The target is the Fe-S cluster assembly protein HesB from Nocardioides, possibly a single domain of it: MLTLTENASTIVKQLTHVPEAPETAGLRISGAAEEGFAVTAAGQPEAGDSVVEQDGAVVYLDATAAQQLDAMVLDAGVDDTGAVQFGLTAQA

The starting binder is a nanobody, numbered sequentially along its chain: QVQLQESGGGLVQAGGSLRLSCAVSGITSSTNYMYWYRQAPGKQRELVAIITSGGFTLYADSAKGRFTISRDNTKNTVYLQMDNLKPEDTAVYYCNAYDGGTHYWGQGTQVTVSS

Computed backbone of the complex, before any changes:
């Protein structure tokens, strides 16, 4: 199952947890590595999505992404200008 | 205190375009996030798009490919360009700022898309 670094959990929550918004808000990863994964915001899972919930952060995965990311770690960073980058690395 | 004022809403026919603006004041952190949300009658507010102070953008699936969020830091203004509008885009559109650990909302601007 995909896991998140502490940085990724923090950034996902900062981006998606907004007062007056649904509590199910999170990040959604879809597609396949061959085309490049798509990253969008989602207020709830779509049918067939896998749900990763870690440290209050929510990530939804379509079926293909869930399979391909099963042994991966999502990382994220924010620089001094507020630029956000997501990255994937293999679990040990 | 952060204050936000939306403008640019109105009535538009399906397939049309509209550009929303959000004038922002009082931002104190160099790392801040700006959001567009919308709320149709009887529905919860839903995310449309995010832009960070560093220019990273993220869109809801419903907006991706049709809507573009941007910001002009010299004018302290955030924009939402809405193209190929559909009746289901009818909602009150709200600007939100995340600054210093706190979220701030604007008053909203009505967008109505006729078929």

The site on the target includes a helix carrying Gln14 and Leu15, the loop from His17 to Pro22, strand residues around Val39 to Ala41, and the stretch from Thr81 to Phe86. The binder's CDR1 meets the helix, its CDR2 spans the strands, and its framework and CDR3 lie against the loop. All the structures here are computed, as is every verdict on whether a substitution helps or harms binding; nothing is measured. Substitutions are always in the binder, and each mutant is compared with the baseline, the best design up to that point.

With tyrosine in place of Gly54, the nanobody is predicted to bind far more loosely. This CDR2 glycine makes a main-chain hydrogen bond with the target's Thr81, whereas the mutant cannot be placed reliably on the target at all. The position may lack room for a side chain, or need a backbone conformation that comes easily only to glycine.

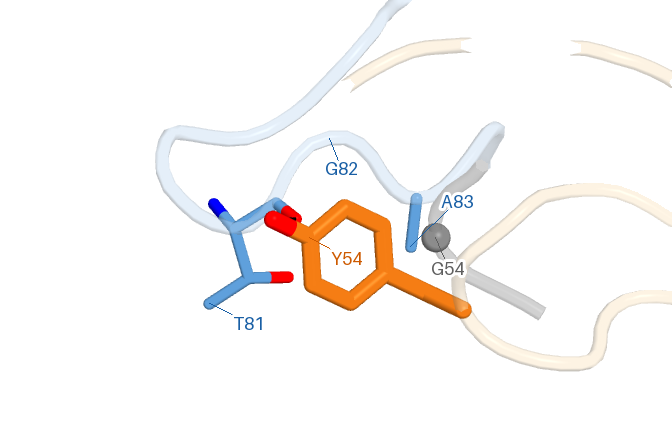
Tyrosine in place of Gly54 near the target's Thr81, Gly82 and Ala83, with old side chains in gray, new in orange and target residues in blue. Each close-up shows one of several predicted models, with close polar atoms joined by dashes; the discussion ignores those that don't recur across predictions.

For aspartate in place of Thr52, also in CDR2, the predicted strength of binding grows greatly. The threonine hydrogen-bonds to the backbone of the target's Gly82; the aspartate instead bonds to the backbone of Val84 and rests against Ala83. The binder's Phe56 also gains contact with the target's Leu15 and Ala83. A short carboxylate is a good acceptor for a backbone NH, and probably seats the loop better. This mutant becomes the baseline.

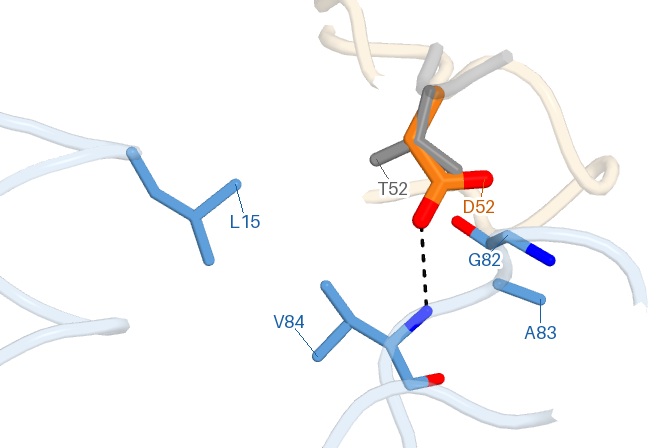
Aspartate in place of Thr52, with the target's Leu15, Gly82, Ala83 and Val84.

With glutamate in place of Asp52, the target is modelled as engaged far worse than by the baseline. The glutamate touches the target's Ala83 and Val84 but loses the backbone hydrogen bond, and the binder's Phe56 parts from Ala83. The charge is the same, so the extra methylene is the likely trouble.

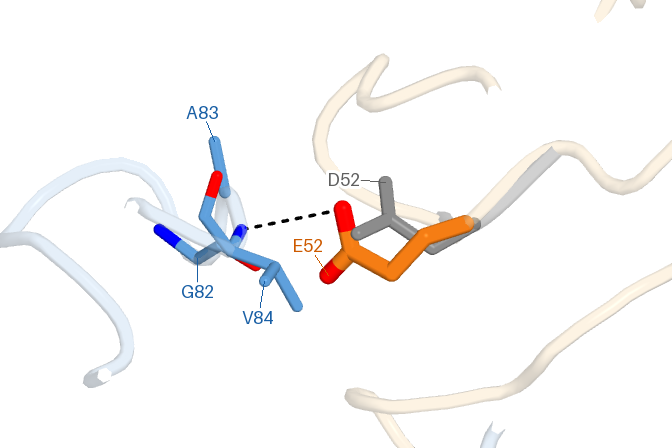
Glutamate in place of Asp52, with the target's Gly82, Ala83 and Val84.

Proline in place of Leu58 gives a mutant expected to bind more loosely. This CDR2 leucine lies across the target's Leu27, Val39, Thr40 and Ala41, of which proline reaches only Thr40. The binder's Asp61 loses its salt bridge to the target's Arg28, and Phe56 shifts away from the target's Leu15 and Ala83. New contacts, including a salt bridge from the binder's Arg45 to the target's Glu20, evidently do not compensate.

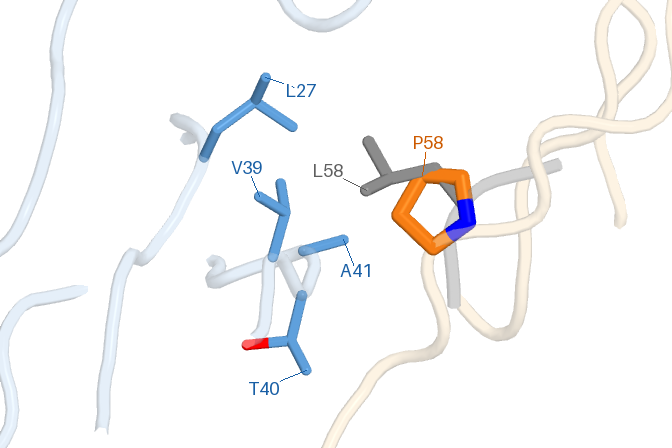
Proline in place of Leu58, with the target's Leu27, Val39, Thr40 and Ala41.

For isoleucine in place of Phe56, computed binding strength shrinks sharply. The CDR2 ring covers a hydrophobic patch formed by the target's Leu15, Ala83, Val84 and Phe86, while isoleucine keeps only Ala83. A smaller, branched side chain apparently cannot span that surface.

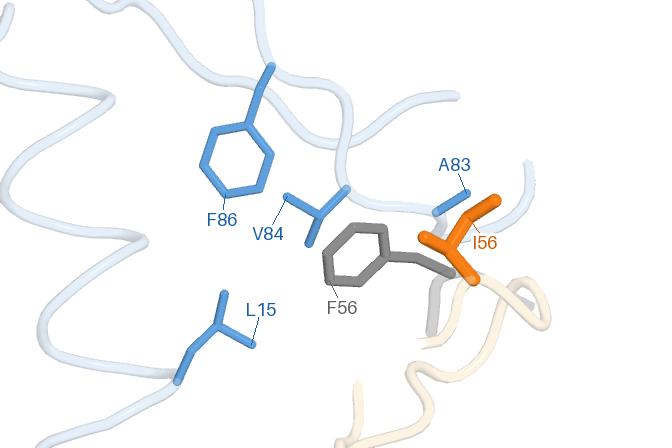
Isoleucine in place of Phe56, with the target's Leu15, Ala83, Val84 and Phe86.

With tyrosine in place of Asn96, in CDR3, the predicted hold on the target is weaker than the baseline's. The asparagine only grazes the target's Val18, and tyrosine packs properly against it. However, the binder's Tyr35, Tyr37 and His103 lose their contacts with the target's Leu15, Ala21 and Val18, respectively, which suggests that the ring crowds its neighbours.

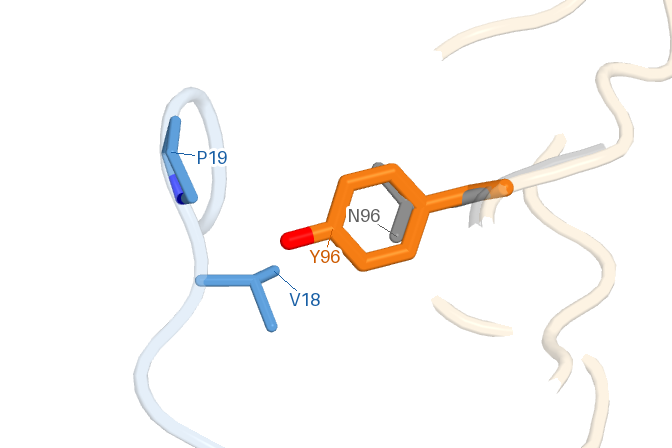
Tyrosine in place of Asn96, with the target's Val18 and Pro19.

Phenylalanine in place of Asn96 is also predicted to loosen binding. It too packs against the target's Val18, with the same losses for the binder's Tyr35 and Tyr37, and this time Trp105 is the residue that gives up Val18. Since removing the hydroxyl brings no rescue, ring bulk is the probable cause in both mutants.

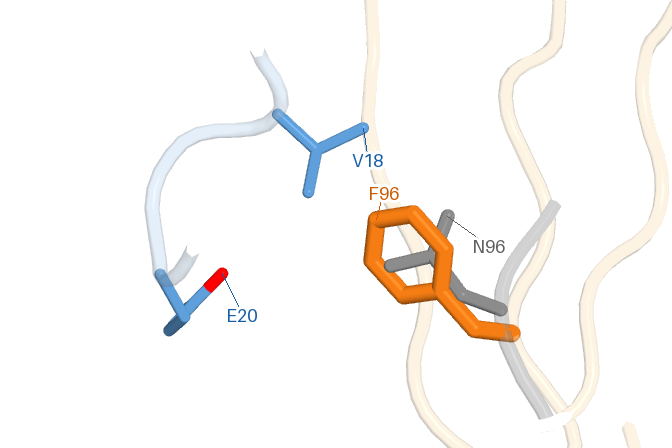
Phenylalanine in place of Asn96, with the target's Val18 and Glu20.

For leucine in place of Phe56, modelled affinity falls steeply. Of the target patch that the ring covers, leucine retains only Val84, and the binder's Leu58 comes away from the target's Leu27, Thr40 and Ala41. Small gains elsewhere do not offset this. Taken with the isoleucine, the result implies that hydrophobicity is not enough without the breadth of the ring.

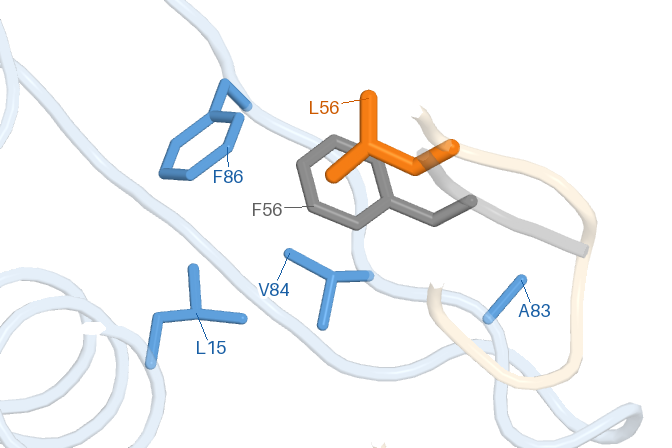
Leucine in place of Phe56, with the target's Leu15, Ala83, Val84 and Phe86.

With glutamate in place of Tyr33, the target is predicted to be engaged less well. This CDR1 tyrosine hydrogen-bonds to the target's Gln14 and lies against both Gln14 and Leu15; glutamate hardly reaches either. The binder's Tyr35 also loses its hold on Leu15. A flexible, charged side chain seems a poor cover for this partly hydrophobic helix face.

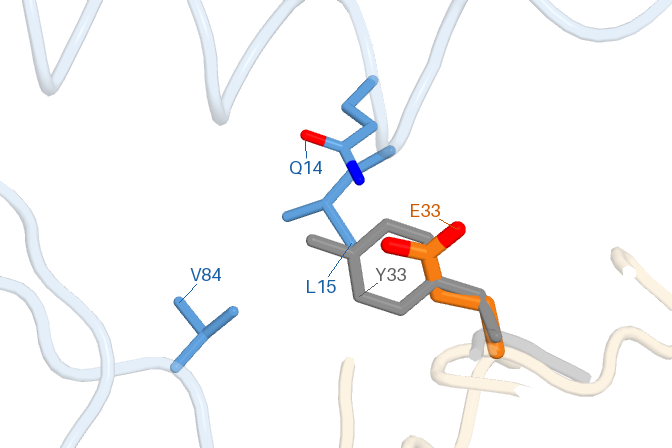
Glutamate in place of Tyr33, with the target's Gln14, Leu15 and Val84.

With valine in place of Ile50, in CDR2, the nanobody is expected to bind more tightly. Both side chains contact the target's Leu15, so the differences lie nearby. The binder's Tyr33 now reaches the target's Val84 and Leu58 reaches Leu15, although Tyr35 gives up its hydrogen bond to the Leu15 backbone. Trimming a methyl group may let the neighbours settle closer. Val50 joins Asp52 in the baseline.

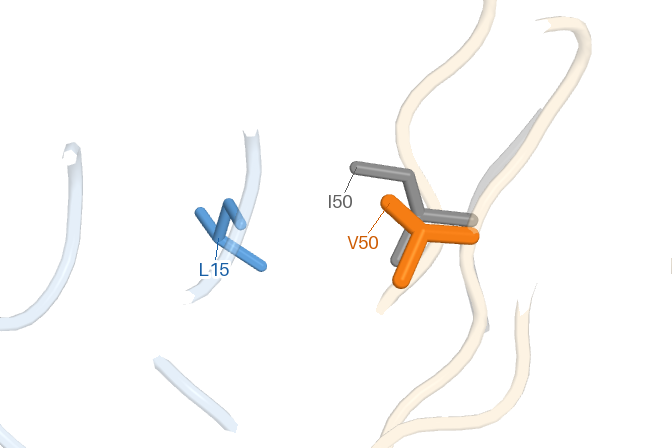
Valine in place of Ile50, with the target's Leu15.

For valine in place of Tyr33, predicted binding strength drops a long way. Valine still touches the target's Gln14 but cannot hydrogen-bond to its side chain, and it misses Leu15 and Val84. The binder's Val50 loses Leu15 as well. The side chain looks too short to bridge from helix to strand.

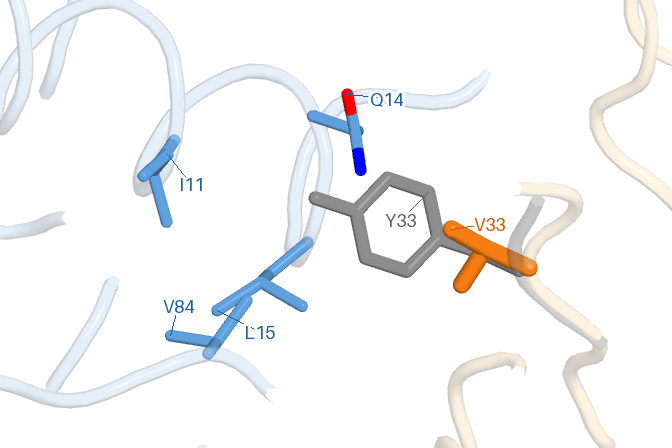
Valine in place of Tyr33, with the target's Ile11, Gln14, Leu15 and Val84.

With lysine in place of Tyr35, in CDR1, the target is engaged better than by the baseline, according to the computation. The tyrosine hydrogen-bonds to the backbone of the target's Gln14 and touches Leu15 and Val18. Lysine gives up Val18 but bonds to the backbones of both Gln14 and Leu15, plausibly because its amino group suits the free carbonyls at the end of a helix. The binder's Thr31 gains the target's Val78 and His103 bonds to the target's His17 backbone, while Val50 and His103 let go of the target's Leu15 and Pro19, respectively. Lys35 is carried forward.

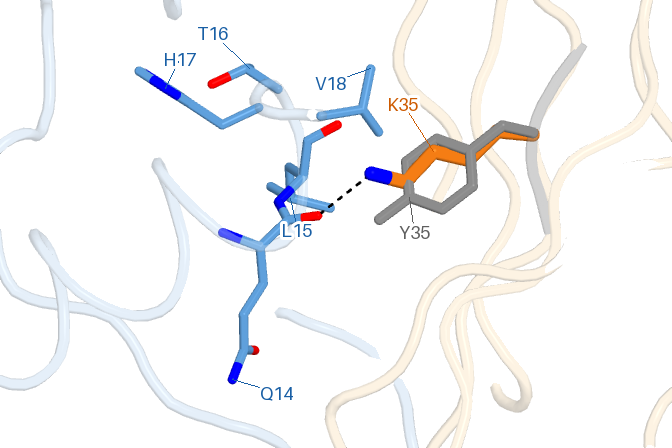
Lysine in place of Tyr35, with the target's Gln14 through Val18.

Threonine in place of Asp52, restoring the original residue, is predicted to loosen binding greatly. The aspartate sits against the target's Ala83 and bonds to the Val84 backbone, whereas this mutant finds no dependable binding mode. Val50 and Lys35 thus appear unable to do without the aspartate.

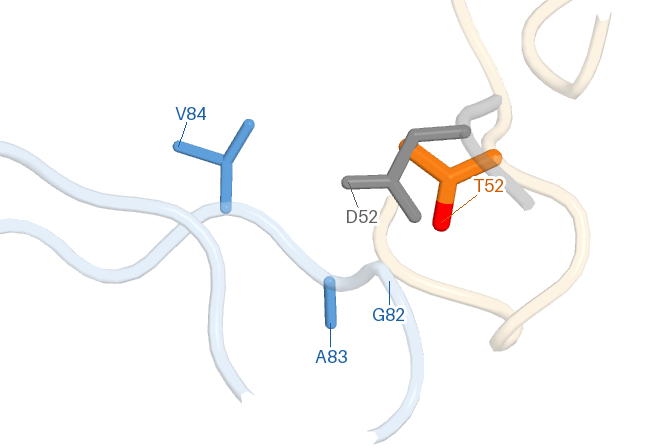
Threonine in place of Asp52, laid onto the baseline's pose, with the target's Gly82, Ala83 and Val84.

For glutamine in place of Gly54, expected binding strength shrinks drastically. In this baseline the glycine's main-chain partner is the target's Gly82. As with tyrosine, no convincing complex emerges, so even a slimmer, flexible side chain seems not to fit.

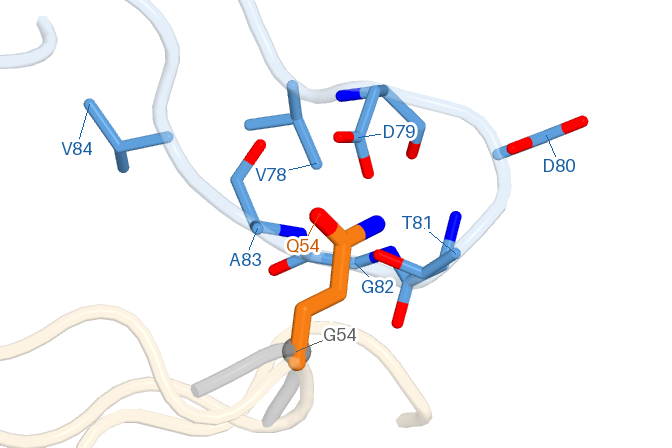
Glutamine in place of Gly54, laid onto the baseline's pose, with the target's Val78 through Val84.

With glutamate in place of Asp52, now alongside Val50 and Lys35, the modelled engagement is worse than the baseline's. This time the bond to the target's Val84 backbone survives. But the binder's Ser53 loses its bond to the target's Gly82, and Thr31 and Lys35 lose their packing against the target's Val78 and Leu15. The longer side chain seems to make its bond only by displacing its surroundings.

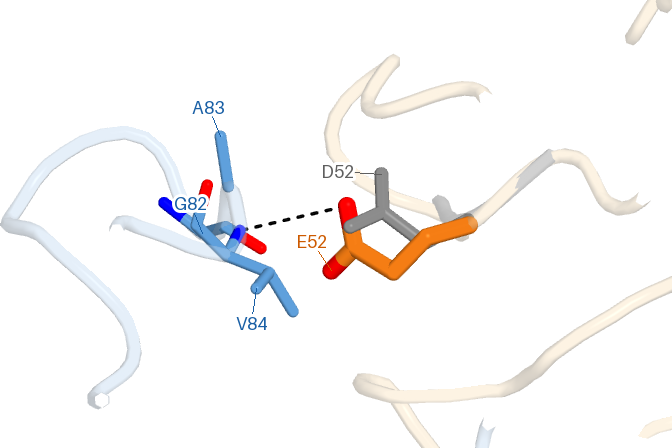
Glutamate in place of Asp52, with the target's Gly82, Ala83 and Val84.

Aspartate in place of Gly54 yields a mutant predicted to bind far more loosely. It touches the target's Gly82, but the main-chain hydrogen bond is gone. The binder's Ser53, Asp52 and Thr31 also lose the target's Gly82, Ala83 and Val78, respectively. Aromatic, neutral polar and acidic replacements all fare badly, suggesting that the problem is having a side chain at all.

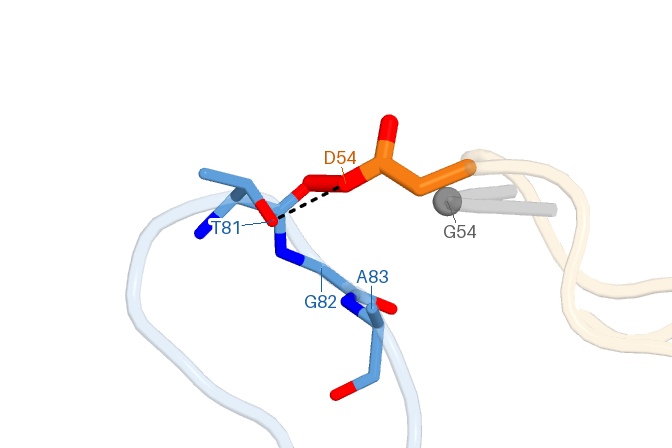
Aspartate in place of Gly54, with the target's Thr81, Gly82 and Ala83.

For tryptophan in place of Tyr33, computed affinity declines. The indole keeps the packing against the target's Gln14, Leu15 and Val84, but not the hydrogen bond to Gln14. The binder's Ser53 and Gly54 lose their bonds to the target's Gly82, and Thr31 leaves the target's Val78, perhaps because the larger ring pushes the loops away.

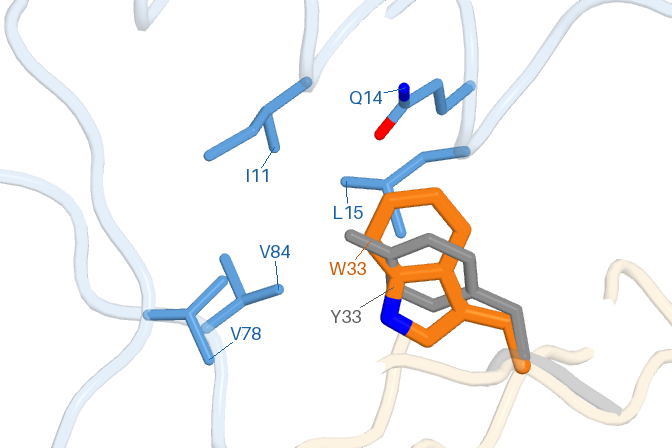
Tryptophan in place of Tyr33, with the target's Ile11, Gln14, Leu15, Val78 and Val84.

The best design overall carries Lys35, Val50 and Asp52, has a confidently modelled interface, and is predicted to bind far better than the starting nanobody: QVQLQESGGGLVQAGGSLRLSCAVSGITSSTNYMKWYRQAPGKQRELVAVIDSGGFTLYADSAKGRFTISRDNTKNTVYLQMDNLKPEDTAVYYCNAYDGGTHYWGQGTQVTVSS

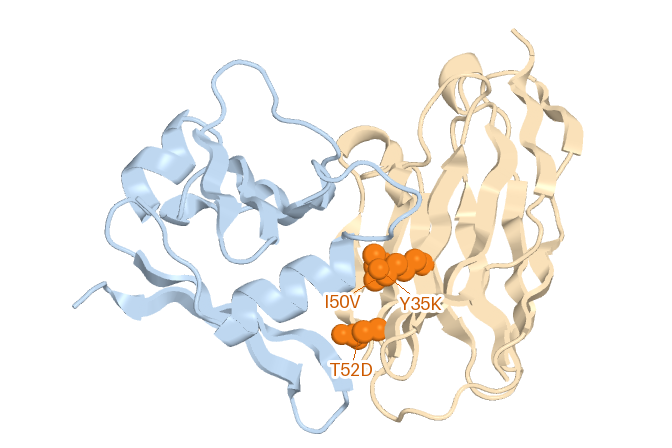
The whole final complex, with the target in pale blue, the binder in pale orange and the side chains that differ from the start as orange spheres.

The predictions favor a binder that covers the target's hydrophobic surface while pairing closely with its exposed backbone. Around the target's Leu15 and Val84, they favor a broad phenylalanine at binder position 56, a tyrosine at 33 that also bonds to the target's Gln14, and a compact valine at 50. Leucine at 58 suits the strand surface around the target's Leu27 and Val39. For backbone pairing, they favor a short aspartate at 52 facing the target's Val84, glycine at 54 against its Gly82, and lysine at 35 at the end of its helix.

They disfavor the side chains tried at 54, glutamate or threonine at 52, aliphatic replacements at 56, proline at 58, and smaller, charged or bulkier residues at 33. Aromatic rings at 96 are disfavored too, since the contact they add seems to come at their neighbours' expense.